Designing a minibinder against a VapC family toxin

The target is a type II toxin-antitoxin system VapC family toxin from Glycomyces.

Target sequence: MFLVDVNILVYAVNADHERHKATLDWLDGQLNGRGKTVGLPWENLVGFMRIMTNPRIFRRPLTSEKAWDQVDRWLDSSGAWVPTPGPGHRNVLERIMRTERPTVKLVPDAHLVALAIEHGLTIASADTGFAGFSEVRWIDPTRTDP

Starting binder sequence: DDDDEITIDARDGDDDDDDLMIVRFLVRPKDGKLTPDLINRVVRLFKRKFGDFDDYYKAMMNVEKIDDDFQVVFVLFR

All structures and binding effects here are model predictions, and experiments might show something different.

Trial 1 makes V73A in the binder's fourth strand, where Val73 rests against target Ile57. Predicted affinity rises, and the variant becomes the running best. Ala73 still meets Ile57, and binder Gln71 gains a hydrogen bond to that residue's backbone. The strand may settle differently, but the contacts give no clear reason to prefer alanine.

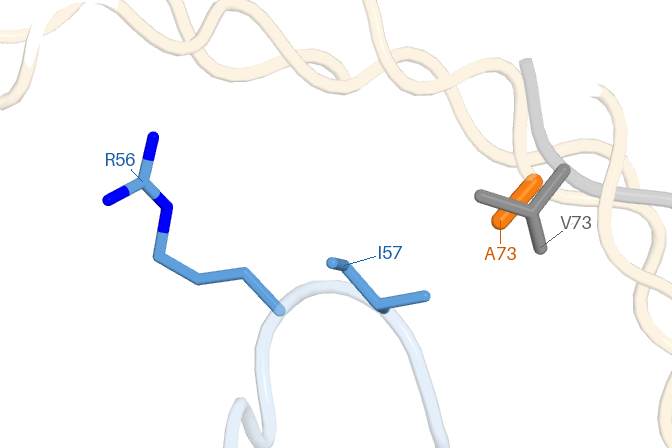
V73A beside target Arg56 and Ile57, with the old side chain gray, the new one orange and target residues blue. In every panel, a dashed line is a polar contact in that particular model; the description keeps to bonds found in a majority of the models.

Trial 2 combines D12N/D54L. Binder Asp12, in a loop, has no lasting target contact, while Asp54, in the first helix, hydrogen-bonds through its backbone to target Lys105. The modelled interface improves, and both mutations are carried forward. Asn12 stays free and Leu54 keeps the backbone bond. Elsewhere, binder Asp17 gains a salt bridge to target Arg56, and binder Tyr56 and Lys58 settle against target Val104 and Asp109, respectively. The benefit seems indirect and cannot be assigned to either mutation.

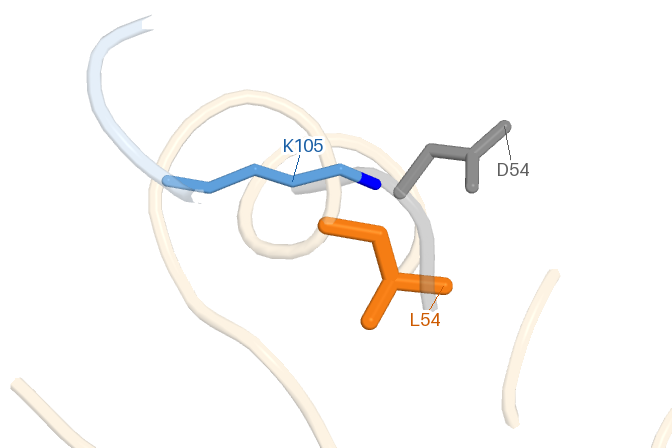
D54L beside target Lys105.

Trial 3 tests L20V/Y57N/E64S. Binder Leu20 lies against target Arg50, and binder Tyr57 grazes target Lys105. Glu64, in the binder's third strand, contacts target Phe58 and Arg59 and hydrogen-bonds to the backbone of Arg59 and Arg60. Predicted affinity falls sharply. The model cannot place this variant reliably. Serine may be too short to reach that backbone, though the other mutations could contribute.

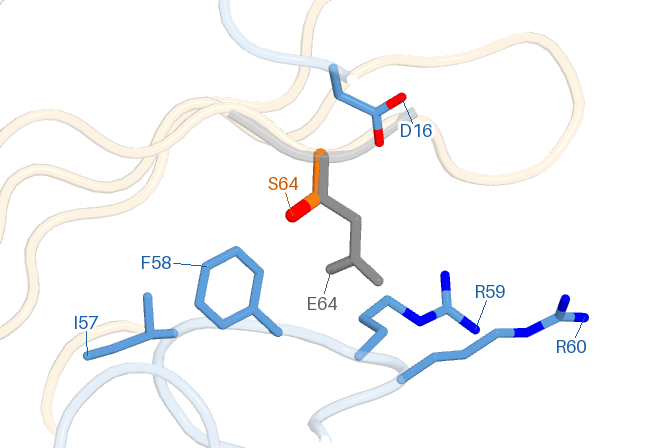
E64S, overlaid on the earlier design's pose, with target Phe58, Arg59 and Arg60.

Trial 4 makes I22Y/M61R/V63L. Binder Ile22 touches target Arg56 and Ile57. Binder Met61 and Val63 form backbone hydrogen bonds to target His17 and Asn14, respectively. The predicted effect is negative. Those bonds survive, but Tyr22 loses Ile57, and the binder's salt bridges to target Arg50 and Arg56 from Asp19 and Asp17 disappear. Arg61 pairs with target Glu18 but approaches target Arg19, so repulsion may offset the attraction.

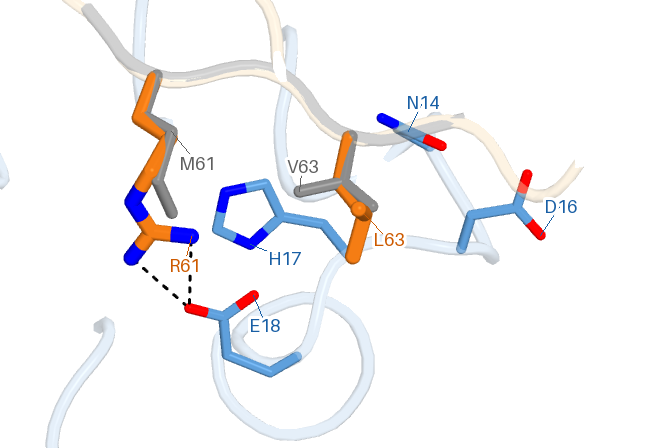
V63L and M61R with target Asn14, Asp16, His17 and Glu18.

Trial 5 introduces D16Q/L54Y/K58Q. Binder Asp16 forms a salt bridge with target Arg56, binder Leu54 has its backbone bond to target Lys105, and the binder's loop residue Lys58 pairs with target Asp109 and Asp127. By the model, the variant is much less likely to bind. No dependable bound arrangement emerges. Removing complementary charges is a plausible cause, although the tyrosine may also matter.

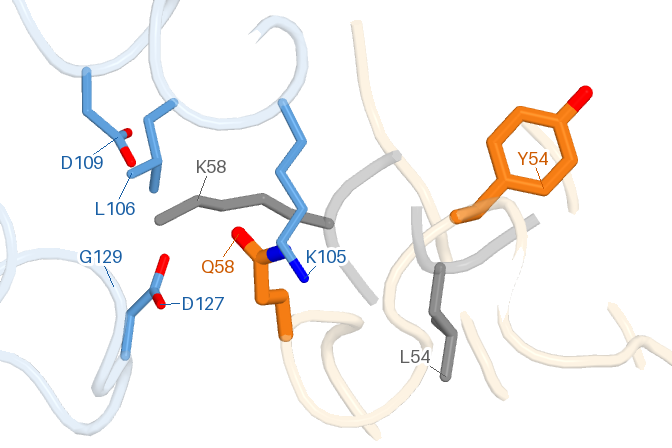
K58Q and L54Y, overlaid on the earlier design's pose, with target Lys105, Asp109 and Asp127.

Trial 6 makes E64Q alone, changing the glutamate that holds the backbone of target Arg59 and Arg60. Predicted affinity is lower than for the running best. Gln64 keeps its packing and the bond to Arg59 but loses the bond to Arg60. Because the side chains are similar in size, this points to the carboxylate, whose oxygens can both accept hydrogen bonds from backbone NH groups.

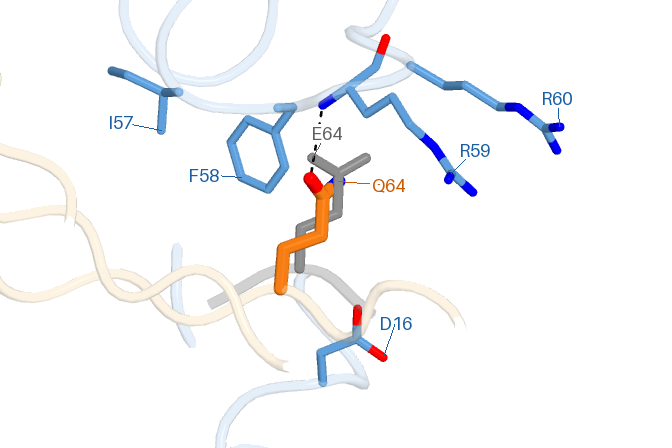
E64Q with target Phe58, Arg59 and Arg60.

Trial 7 tests M60L/E64Q, repeating that mutation while changing binder Met60, which nestles among target Asn7, Val10, Tyr11 and Ile51. The modelled interface deteriorates greatly. Leu60 reaches only Asn7, and Gln64 again misses target Arg60. The loss exceeds that of E64Q alone, suggesting that long, flexible methionine fills this site better than branched leucine.

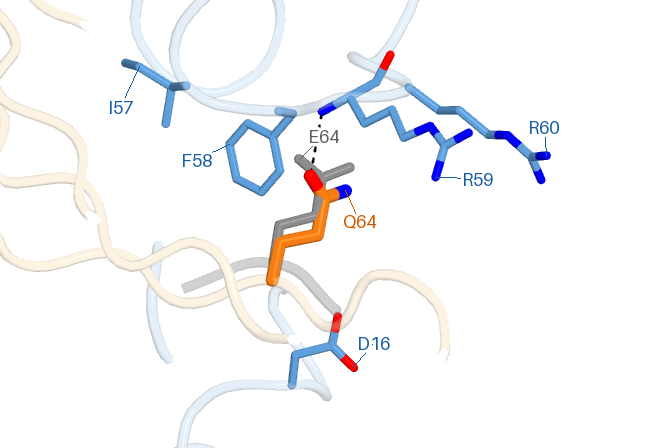
E64Q in the M60L/E64Q variant, with target Phe58, Arg59 and Arg60.

Trial 8 makes D15Y/I22Q/M61Q. Binder Asp15 pairs with target Arg56, binder Ile22 leans on target Arg56 and Ile57, and the backbone of binder Met61 bonds to target His17. The predicted effect is strongly negative. The binder's placement is too uncertain to assign contacts, but losing both a charge pair and a hydrophobic side chain near Arg56 may be responsible.

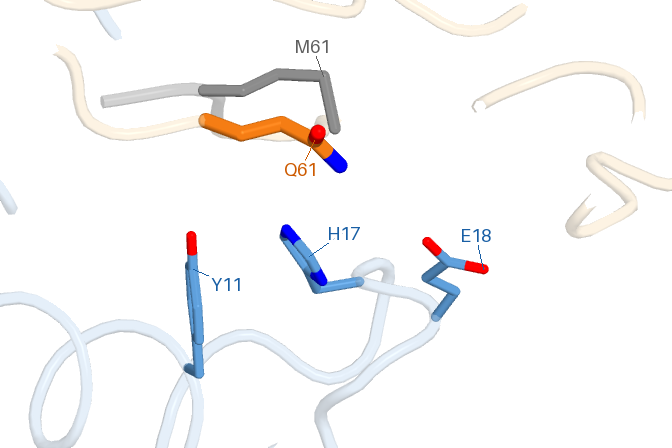
M61Q with target Tyr11, His17 and Glu18.

Trial 9 tries I39R/Q71D. Ile39, in the binder's first helix, touches target Glu18, and binder Gln71 bonds to the backbone of target Ile57. Predicted affinity is about the same, so the running best stands. Arg39 forms a salt bridge with Glu18 and Asp71 with target Arg59, while binder Asp17 loses its bridge to target Arg56. The new pairs may barely repay the cost of taking charges out of water.

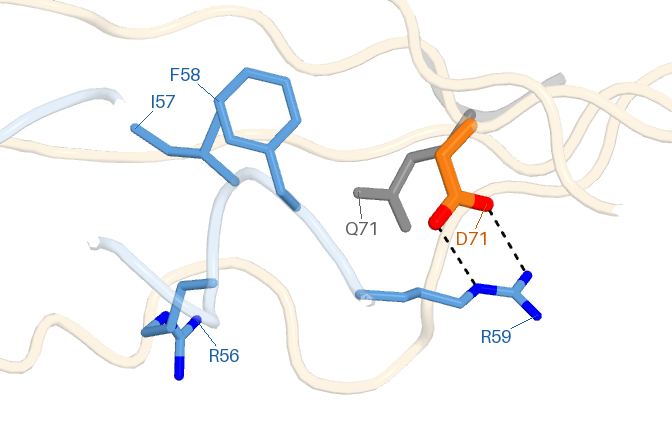
Q71D with target Ile57, Phe58 and Arg59.

Trial 10 makes V43R/N62L/V63I. Binder Val43, in the first helix, has no stable target contact. In the third strand, Asn62 touches target Ile57 and Phe58, and binder Val63 lies against target Asp16 and His17. Predicted affinity is higher, and all three mutations enter the running best. Leu62 additionally reaches target Val10 and Asn14, Ile63 keeps the valine's contacts, and Arg43 pairs with target Glu18 while lying near target Arg19. Leucine plausibly suits its largely hydrophobic surroundings better than asparagine, but its contribution is not isolated.

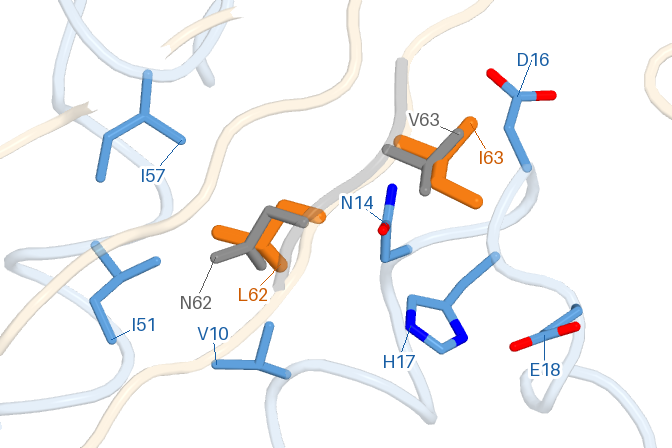
N62L and V63I with target Val10, Asn14, Asp16, His17 and Ile57.

Trial 11 makes L26Y in the binder's second strand, where Leu26 has no persistent target contact. The predicted effect is neutral, and the mutation is not kept. Tyr26 also finds no partner, which probably explains the indifference.

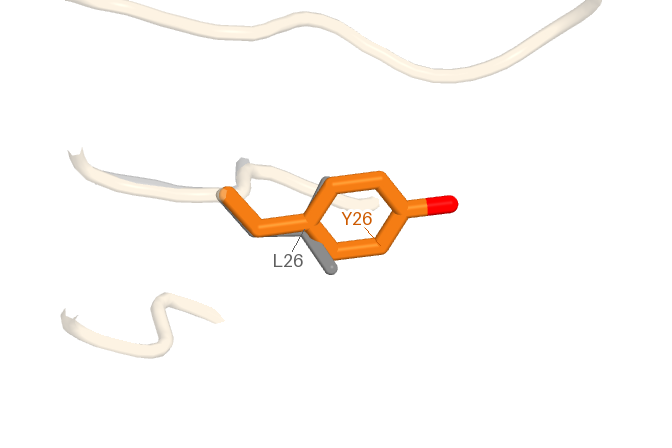
L26Y, with no target residue close enough to draw.

Trial 12 tests D19E/K58V/M61L. Binder Asp19 pairs with target Arg50, binder Lys58 with target Asp109 and Asp127, and binder Met61 rests on target His17. Predicted affinity falls. Glu19 preserves its salt bridge, Leu61 retains only the backbone bond to His17, and Val58 touches target Lys105 and Asp127. Valine cannot balance the target's acidic side chains, which is a likely source of the loss.

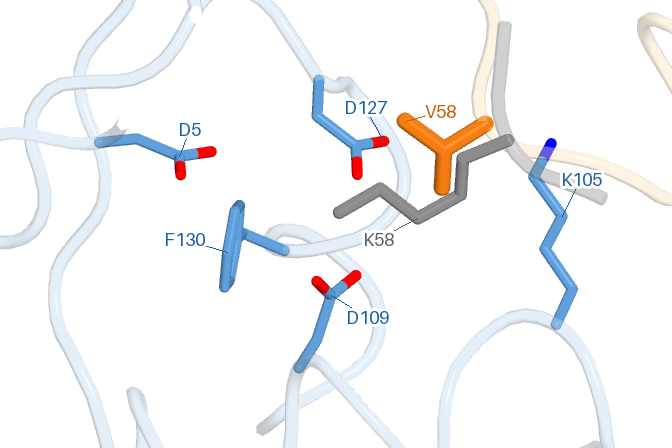
K58V with target Lys105, Asp109 and Asp127.

Trial 13 introduces R11K/Q71V/A73I. Binder Arg11 and Ala73 only brush target Arg56 and Ile57, respectively, and binder Gln71 bonds to the Ile57 backbone. The modelled interface is about as good as before, and the running best stays. Lys11 makes no regular contact, while Val71 and Ile73 only skim the target, so these positions seem tolerant. Binder Leu62 also loses touch with target Val10 and Ile57, a caution against giving those particular contacts much weight.

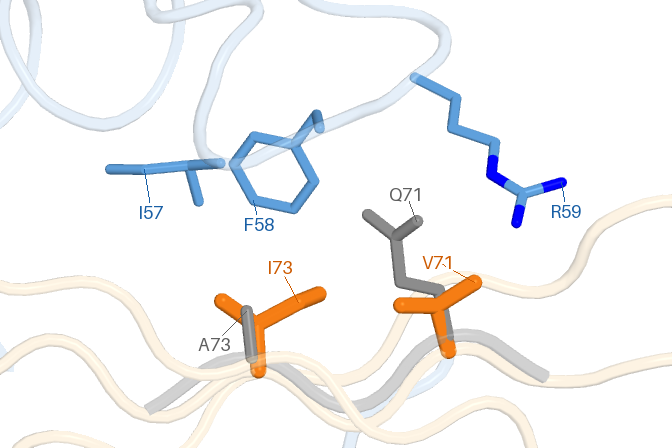
Q71V and A73I with target Ile57, Phe58 and Arg59.

Trial 14 makes L20K/M60A/E64D. Binder Leu20 meets target Arg50, binder Met60 fills the site around target Val10 and Ile51, and binder Glu64 holds the target backbone at Arg59 and Arg60. Predicted affinity is far lower. The model finds no convincing complex. Each mutation could contribute: lysine brings positive charge toward an arginine, alanine leaves space unfilled, and aspartate shortens the carboxylate's reach.

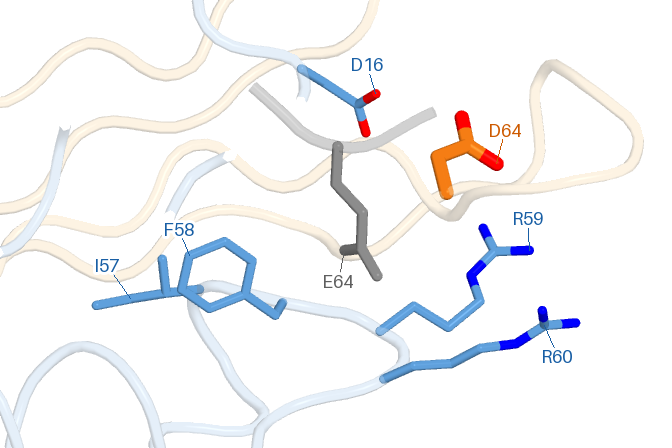
E64D, overlaid on the earlier design's pose, with target Phe58, Arg59 and Arg60.

Trial 15 tries D17W/L62W/E64Y. Binder Asp17 now pairs with target Arg50, while binder Leu62 and Glu64 both touch target Phe58, with Glu64 also bonding to the adjoining backbone. The model makes binding far less likely. With no trustworthy placement, we can only infer that the large rings crowd the interface or that the lost carboxylates matter.

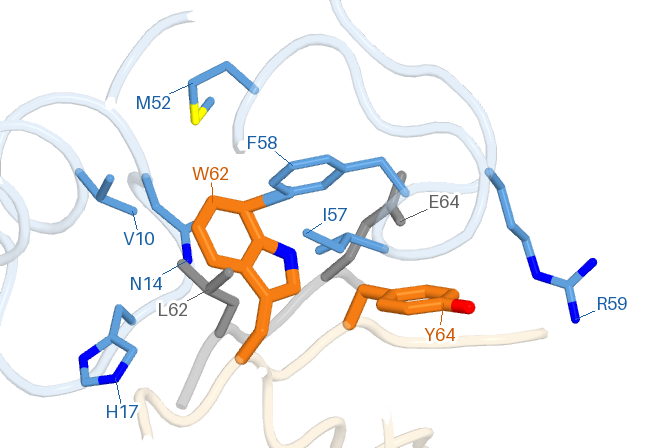
L62W and E64Y with target Val10, Asn14, Ile57, Phe58 and Arg59.

Trial 16 changes consecutive binder residues with E64F/K65L/I66M. Glu64 and Ile66 contact target Arg59, and the backbone of Lys65 bonds to target Asp16. The modelled interface deteriorates severely. Phe64 touches only target Phe58, Leu65 loses the backbone bond, and Met66 has no settled contact. Hydrophobic packing apparently cannot replace the hydrogen bonds that position this strand.

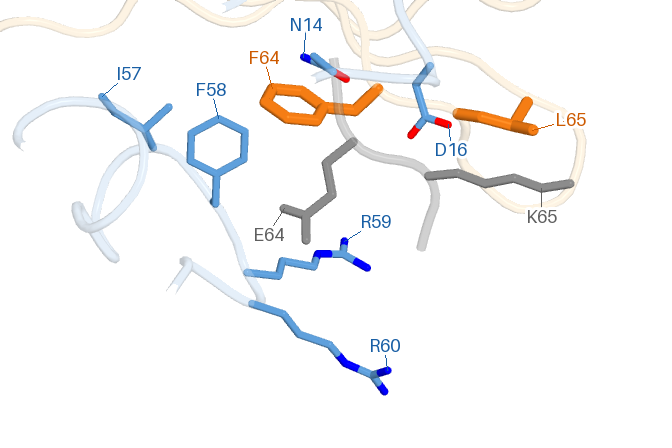
E64F and K65L with target Asp16, Phe58, Arg59 and Arg60.

Trial 17 combines K58L/E64F. Binder Lys58 pairs with target Asp109 and Asp127, and binder Glu64 bonds to the backbone of target Arg59 and Arg60. Predicted affinity falls steeply. The binder has no well-defined position on the target, probably because neither new side chain can supply these polar interactions.

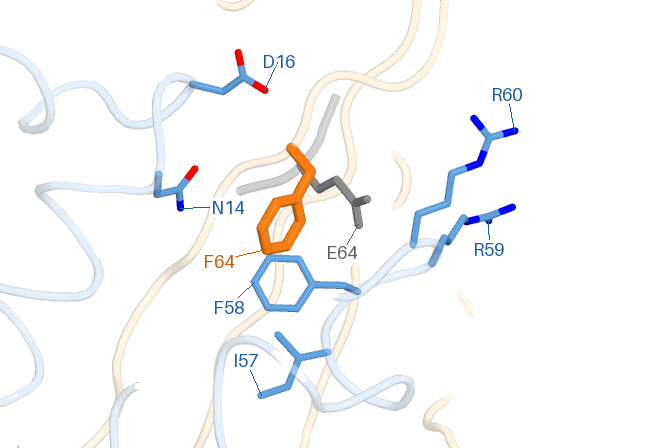
E64F with target Phe58, Arg59 and Arg60.

Trial 18 makes R43M/Y57R/K58L. Binder Arg43 pairs with target Glu18, binder Tyr57 lightly touches target Lys105, and binder Lys58 engages target Asp109 and Asp127. The predicted effect is large and negative. Met43 and Leu58 lose contact, while Arg57 takes over the salt bridges to both aspartates. Supplying the charge from next door does not rescue this variant, so its geometry may matter, though losing Arg43 could also contribute.

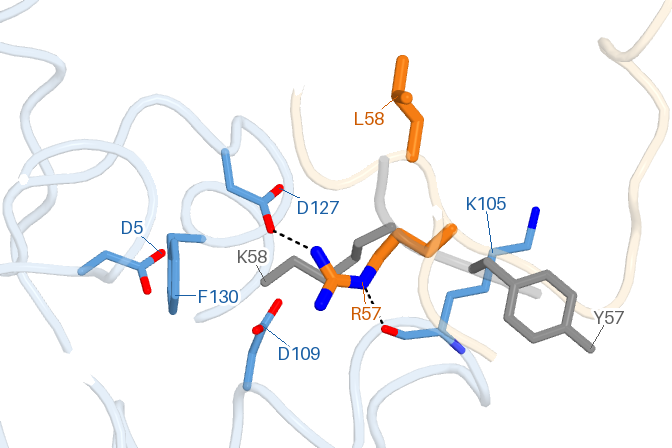
K58L and Y57R with target Lys105, Asp109 and Asp127.

Trial 19 tests L20I/M61A/E64S. Binder Leu20, Met61 and Glu64 contact target Arg50, His17 and the Phe58 to Arg60 loop, respectively. Predicted affinity is much lower. Ile20 still meets Arg50, Ala61 keeps only its backbone bond, and Ser64 merely grazes target Asp16 and Phe58. Losing the glutamate's hydrogen bonds is again a likely cause.

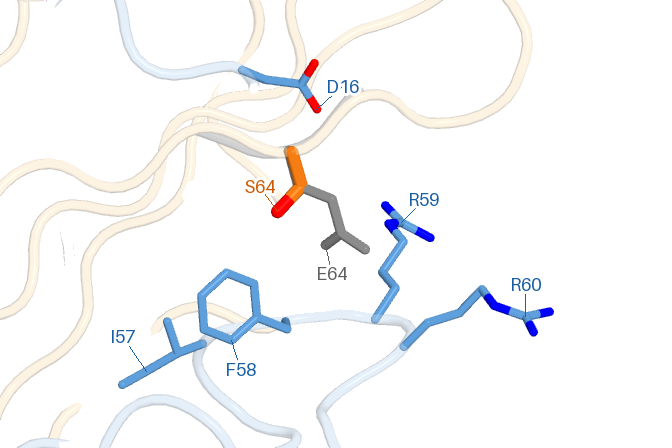
E64S with target Asp16, Phe58, Arg59 and Arg60.

The best design overall comes from trial 10 and carries D12N/V43R/D54L/N62L/V63I/V73A. Its predicted affinity is far higher than that of the starting binder, and its interface is modelled with confidence.

Final binder sequence: DDDDEITIDARNGDDDDDDLMIVRFLVRPKDGKLTPDLINRVRRLFKRKFGDFLDYYKAMMLIEKIDDDFQVAFVLFR

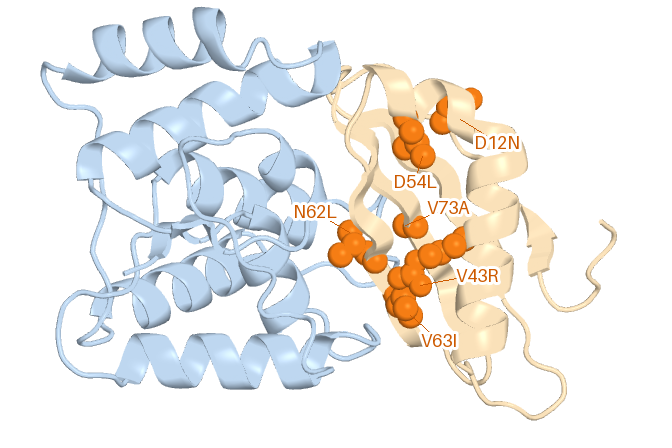
The final complex, with the target pale blue, the binder pale orange and side chains that differ from the start as orange spheres.

The predictions favor a binder whose third strand carries the interface, with backbone hydrogen bonds from positions 61, 63 and 65 to target His17, Asn14 and Asp16. The clearest side-chain preferences are glutamate at 64, for the backbone of target Arg59 and Arg60, and methionine at 60, among target Asn7, Val10, Tyr11 and Ile51. On the weaker evidence of combined mutations, they also favor lysine at 58 facing target Asp109 and Asp127, medium-sized hydrophobic residues at 22, 62 and 63, and an acidic loop near target Arg50 and Arg56.

Binder positions 11, 26, 71 and 73 appear more forgiving, and extra salt bridges do not reliably raise predicted affinity. The changes to avoid in the binder are replacing Glu64, even with glutamine, shortening Met60, removing the charge of Lys58, and probably placing bulky aromatic rings at 62 or 64.